Interviewer: Which surface of the target does this minibinder cover?

Designer: The target is a DUF6894 domain-containing protein from Methylobacterium. The binder's first two helices cover a helix and neighbouring strands and loops, where hydrophobic side chains lie among charged ones. The structures and binding effects we discuss are all predicted, not measured.

Interviewer: The target sequence is: MRLMARYFFDVHDSQVTTLDEYGAECADRAAVADEALRVLCEIAGDWPQRHLHHGLRVTVRDGSGHIVHAASIQLSAQWLDEDRPATTPSTRTSGIAA

The starting binder is: QNEAKRFRRLAYRYNLAYLFNRVEYLMKYGKPSKDDADEIEYLYKKLKRFLEHVDEESKKEIKKYIKMLEKLLEKIEEEEKKKKKKKKQ

Folding the sequences together gives this model.
């Protein structure tokens, strides 16, 4: 028999905190952790460029108001060929000779 | 079943609530910058798309925030005109 409890998933960026006033019922701590990550991925995936340099965090409150879990997401992306010097178009070897 | 439906509804609710709070932040602290203008346009386009897929009660609230975004766009345009006028003087 599973006992459901209600948890509240507050979202923080560097400027704004969005309080979860509705909450979600979760059967266990694994469900809580999964939901926290899903919230982060939903928001970050909606505009990935926004979150390359601006992290996003979730804190989870239980029914008593205690913070019991936290999760965060920080996206990074980089071009790996930007360190190459500009040269005339000739034979290019992308590190194979090394 | 009901848990899966609640989680799916929660994800839409979180996304919408987050977007609304971004609008409110911009109303208080927004500036005529490229970053803020880009966010205003993003929020406007996103909320317009939500209008196409929600019930009438939700449409009312989304339209409220769309009006705020239109106000922000007008404010930014007015401030850019003032800057051009001051430069000429």

Each round makes substitutions in the best design so far. What comes of Y18M in helix 1 and Y42F in helix 2?

Designer: Predicted binding is greatly reduced. Binder Tyr18 hydrogen-bonds to target Asp13 and packs against Ile43 and Leu56, while binder Tyr42 hydrogen-bonds to target Asp46. Both hydroxyls disappear, which may matter, but the variant has no reliable pose to inspect.

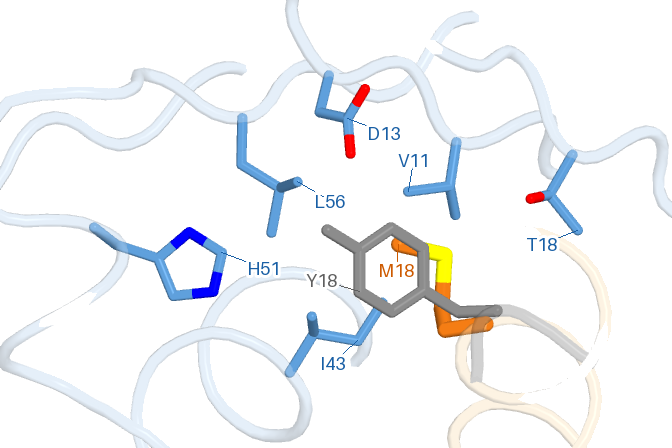
Y18M overlaid on the earlier pose near target Asp13, Ile43 and Leu56, with old side chains gray, new ones orange and target residues blue. Only one of the repeated predictions is pictured each time, with dashes for its possible hydrogen bonds; the discussion ignores those that don't recur across predictions.

Interviewer: What about F7I, A11E and Y25R, all in helix 1?

Designer: They reduce predicted binding, and the placement is uncertain. Binder Ala11 rests against target Glu42, so a glutamate there could be repelled. Binder Tyr25 also gives up the ring that lies on target Gln15 and Val16.

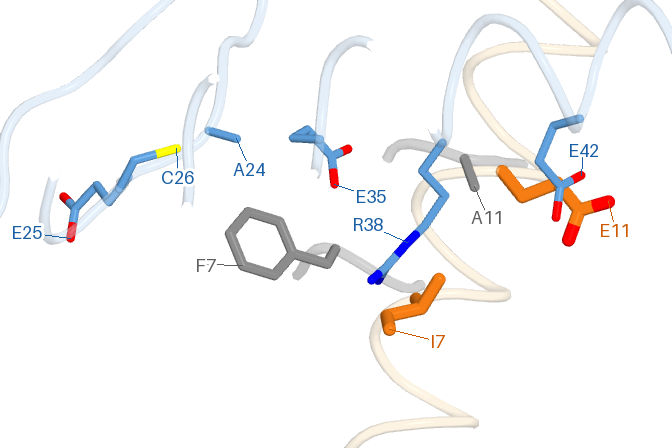
F7I and A11E overlaid on the earlier pose near target Glu35, Arg38 and Glu42.

Interviewer: And E3K, F7H and K46I?

Designer: Predicted binding is sharply reduced, with no trustworthy pose. The first two positions hardly engage the target. Binder Lys46, in helix 2, forms a salt bridge with target Asp46 that isoleucine cannot make, a possible cause.

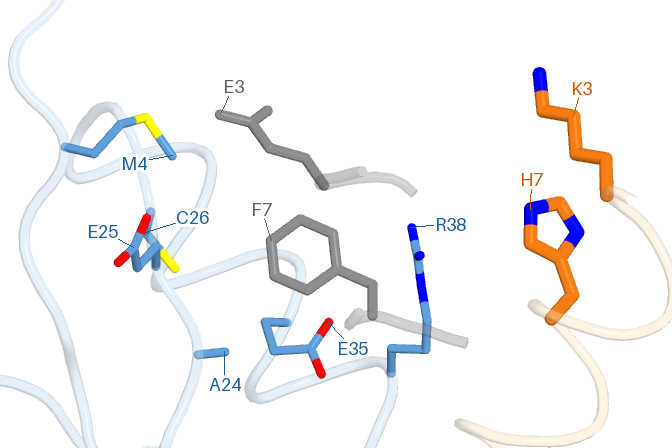
F7H and E3K overlaid on the earlier pose near target Met4, Glu25 and Glu35.

Interviewer: How do F7Y, A17H and Y42W fare?

Designer: Predicted binding is much reduced. Binder Ala17 grazes target Thr18, and binder Tyr42 lies against target Trp47. Larger rings might crowd either spot, but without a dependable pose that is conjecture.

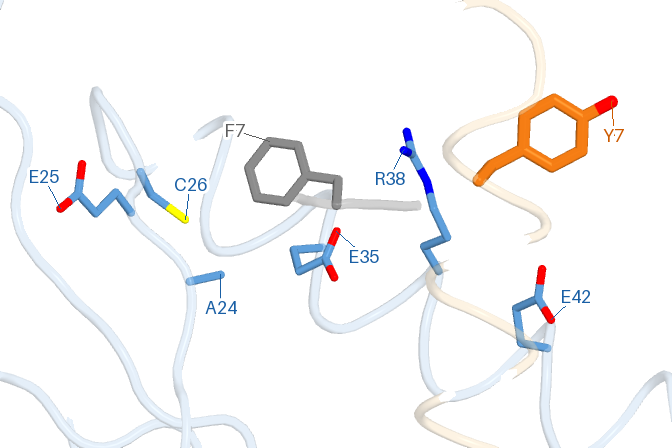
F7Y overlaid on the earlier pose near target Cys26, Glu35 and Arg38.

Interviewer: Next come F7Y, Y14I and D35E.

Designer: These greatly improve predicted binding and are carried forward. Binder Ile14 keeps the tyrosine's contacts with target Phe9, Asp20 and Val39, while the other two make no stable contact. Binder Leu10 now reaches target Phe9, and binder Asn15 hydrogen-bonds to target Asp46. The smaller isoleucine may let helix 1 settle closer, though its effect is not isolated.

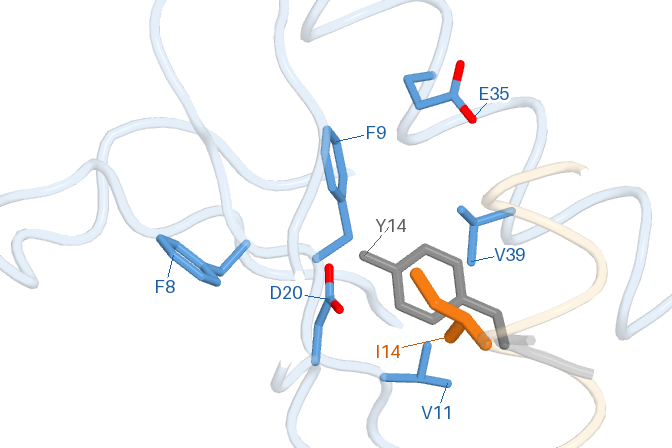
Y14I beside target Phe9, Asp20 and Val39.

Interviewer: What follows from R9P, E35L and Y42F?

Designer: Predicted binding is essentially unchanged, so they are not kept. Binder positions 9 and 35 offer little contact, and Phe42 packs on target Asp46 and Trp47 just as tyrosine does. That hydroxyl looks dispensable here, casting suspicion on Y18M in the first round.

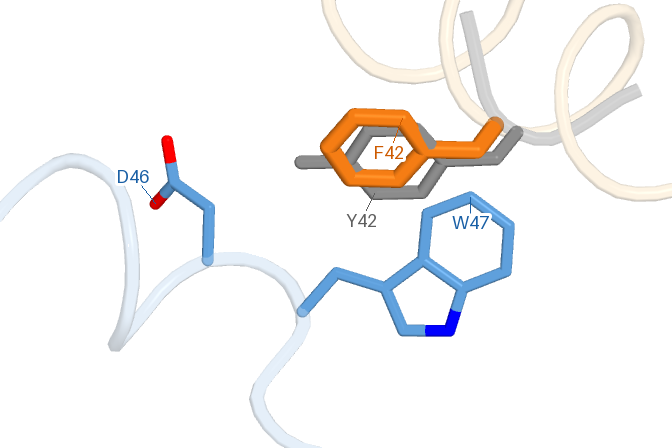
Y42F beside target Asp46 and Trp47.

Interviewer: What do A11R, N15I and Y42N do?

Designer: Predicted binding is improved, and all three stay. Binder Arg11 reaches beyond alanine to form a salt bridge with target Glu35, despite nearby target Arg38. Binder Ile15 trades a hydrogen bond for packing on target Glu42 and Ile43. Binder Asn42 still touches target Trp47, and binder Arg49 now pairs with target Asp46. Any of these could contribute.

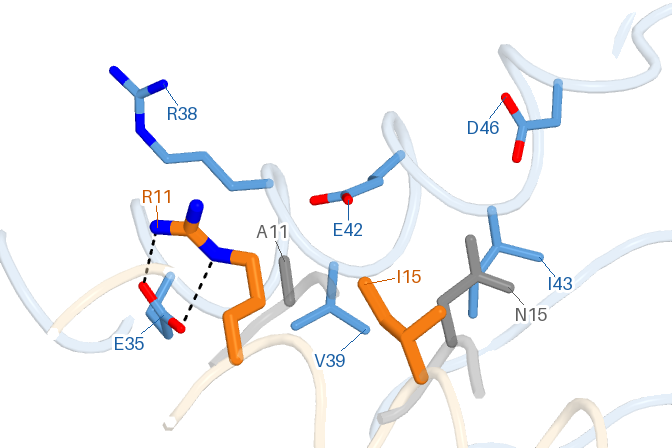
A11R and N15I beside target Glu35, Arg38, Glu42 and Ile43.

Interviewer: How about R22K, Y25W and N42D?

Designer: The set strongly reduces predicted binding. Binder Lys22, in helix 1, keeps arginine's salt bridge to target Asp13, and binder Trp25 still packs but drops a hydrogen bond to target Gln15. Binder Asp42 leaves target Trp47, and the Arg49 bridge vanishes. Added negative charge near target Asp46 may be unwelcome.

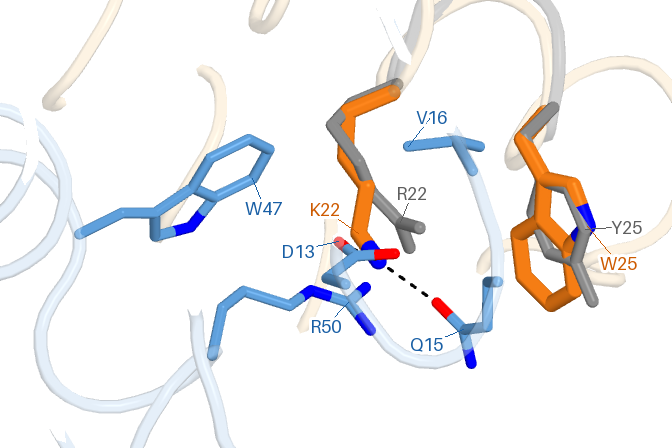
R22K and Y25W beside target Asp13, Gln15 and Val16.

Interviewer: And L10I, R13T and R22M in helix 1?

Designer: Predicted binding is heavily reduced. The binder shifts pose, with Ile10 against target Val11 and Ile43, and Thr13 on target Thr18 instead of Tyr22. Binder Met22 loses arginine's links to target Asp13 and Gln15, which may have held the helix in register.

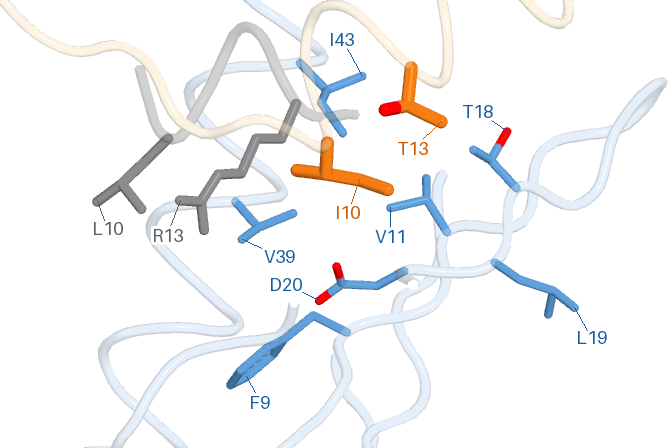
L10I and R13T near target Val11, Thr18 and Ile43, with the old binder overlaid on the new pose.

Interviewer: What happens with Y7Q, A17G and L43I?

Designer: They leave predicted binding about unchanged and are set aside. Binder Gln7 only brushes target Glu35, Gly17 grazes the target as alanine does, and position 43 stays clear. The binder's Arg49 bridge is lost again, so it seems inessential.

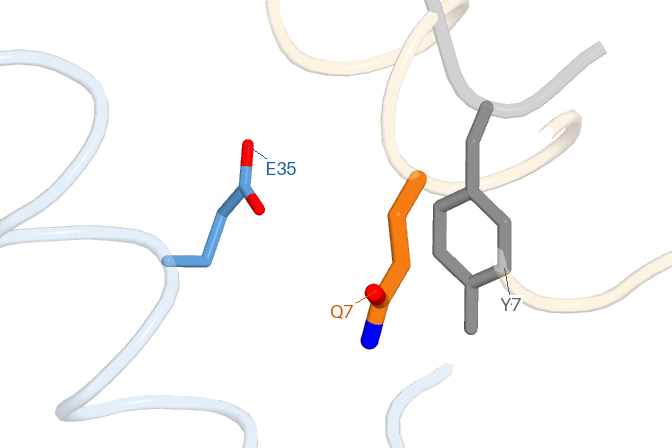
Y7Q beside target Glu35.

Interviewer: Then I15V, R22Q and D38P?

Designer: Here predicted binding is greatly reduced. Binder Val15 keeps its packing, but neutral Gln22 turns the salt bridge with target Asp13 into a hydrogen bond. Binder Pro38 largely withdraws from target Trp47 and, lacking a backbone amide hydrogen, may disturb helix 2.

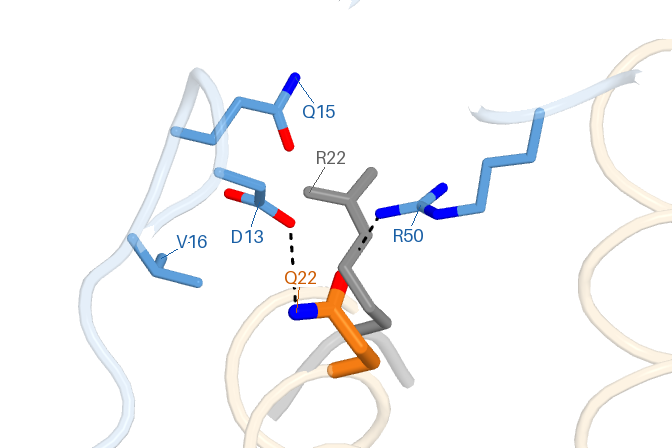
R22Q beside target Asp13, Gln15 and Arg50.

Interviewer: What of A17V, Y18H and R22Y?

Designer: Predicted binding is markedly reduced. Binder Val17 gains packing on target Thr18. However, the shorter His18 no longer reaches target Leu56, and binder Tyr22 abandons target Asp13 for Trp47 and Arg50. Binder Glu39 also loses its bridge to that arginine. The new packing apparently cannot compensate.

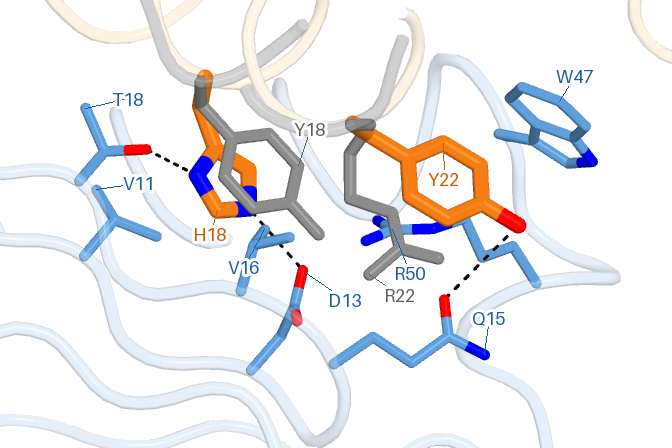
Y18H and R22Y among target Val11, Asp13, Trp47 and Arg50.

Interviewer: Where do R11M, Y25N and E35Q lead?

Designer: To much reduced predicted binding. Binder Met11 is long but uncharged, forfeiting the bridge to target Glu35. Binder Asn25 keeps target Val16 but loses Gln15. Both losses are plausible causes, whereas binder position 35 has little contact to lose.

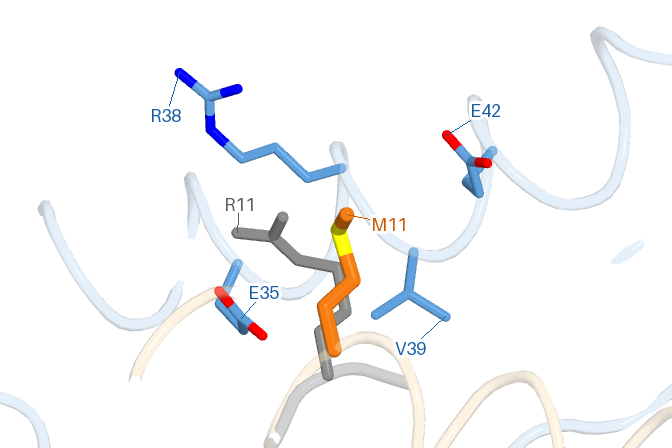
R11M beside target Glu35, Arg38 and Val39.

Interviewer: And L73I with K88G, in helix 3?

Designer: Predicted binding is effectively unchanged, and neither is retained. Both sit away from the target before and after, which fits.

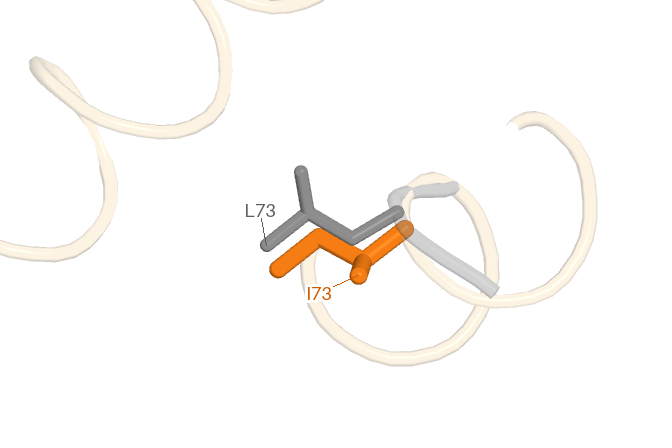
L73I, with no target residue close enough to draw.

Interviewer: What results from R11E, R22K and K46R?

Designer: Predicted binding is steeply reduced. Binder Lys22 and Arg46 preserve their salt bridges, but Glu11 puts a negative charge beside target Glu35. That reversal is the likeliest cause, although lysine may also be an imperfect stand-in at position 22.

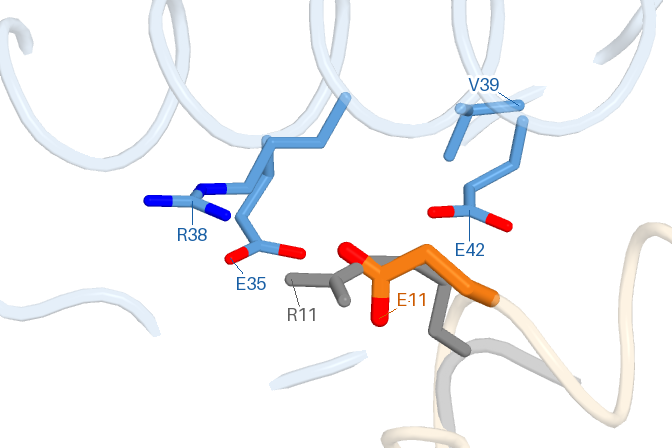
R11E beside target Glu35 and Arg38.

Interviewer: How do R11N, R22Q and E35D turn out?

Designer: They too greatly reduce predicted binding. Binder Asn11 hydrogen-bonds to target Asp20 and Gln22 to target Arg50, while binder Asp35 makes no lasting contact. The salt bridges to target Glu35 and Asp13 are gone, and neutral bonds seem poor replacements.

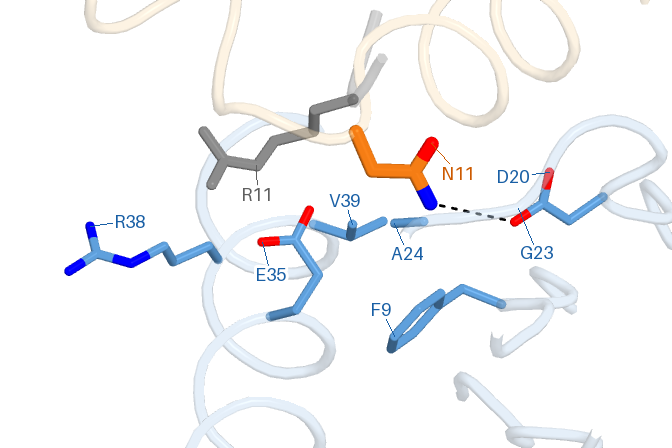
R11N beside target Asp20, Ala24 and Glu35.

Interviewer: What about Q1N at the binder's tip and D36T in helix 2?

Designer: Predicted binding is improved, and both are adopted. Neither position holds onto the target before or after, so the contacts do not explain the gain.

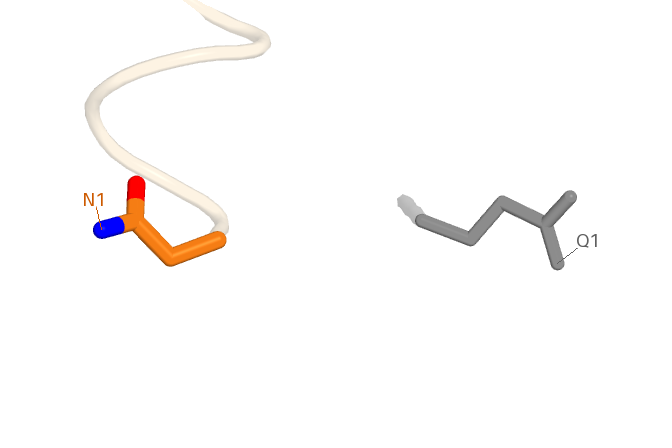
Q1N, with the old binder overlaid on the new pose and no target residue close enough to draw.

Interviewer: And A17N, D38Y and E39F?

Designer: Predicted binding is reduced. Binder Asn17 still only grazes target Thr18, and Tyr38 touches target Trp47 less than aspartate does. Binder Phe39 packs on target Trp47 and Arg50 but cannot pair with the arginine's charge, which may account for the decline.

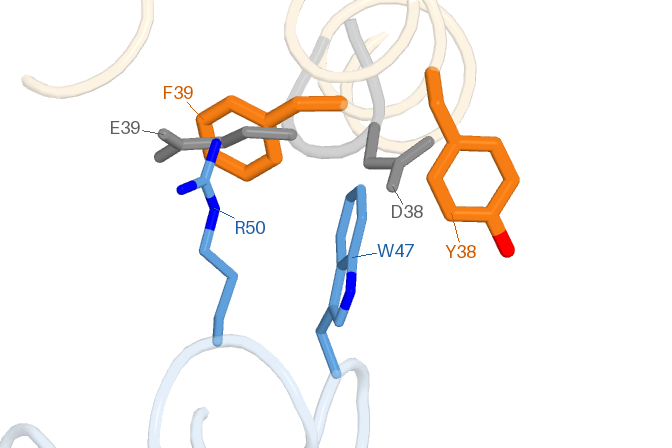
E39F and D38Y beside target Trp47 and Arg50.

Interviewer: Which design is best overall?

Designer: The one carrying Q1N, F7Y, A11R, Y14I, N15I, D35E, D36T and Y42N. Its predicted binding is greatly improved over the start, with a confidently modelled interface.

Its sequence is: NNEAKRYRRLRYRIILAYLFNRVEYLMKYGKPSKETADEIENLYKKLKRFLEHVDEESKKEIKKYIKMLEKLLEKIEEEEKKKKKKKKQ

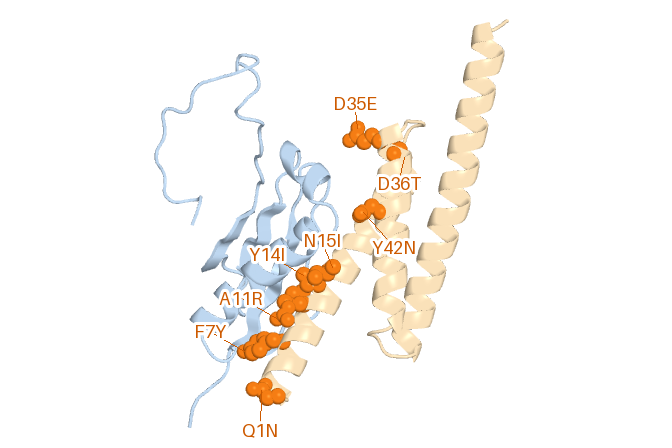
The final complex, with the target pale blue, the binder pale orange and side chains differing from the start as orange spheres.

Interviewer: So what does this target want from a binder?

Designer: The predictions favor a hydrophobic stripe on helix 1: Ile14 on target Phe9 and Val39, Ile15 on target Ile43, and Tyr18 reaching target Leu56 while hydrogen-bonding to Asp13. They favor arginines flanking it at binder positions 11 and 22, paired with target Glu35 and Asp13, plus binder Tyr25 over target Gln15 and Val16. On helix 2, they favor Glu39 facing target Arg50 and a positive side chain near target Asp46.

Since substitutions come in groups, these individual roles are inferences. With that caution, the predictions argue against acids at binder positions 11 and 42, replacing Tyr18 or either flanking arginine, and trading salt bridges for neutral hydrogen bonds or aromatic bulk.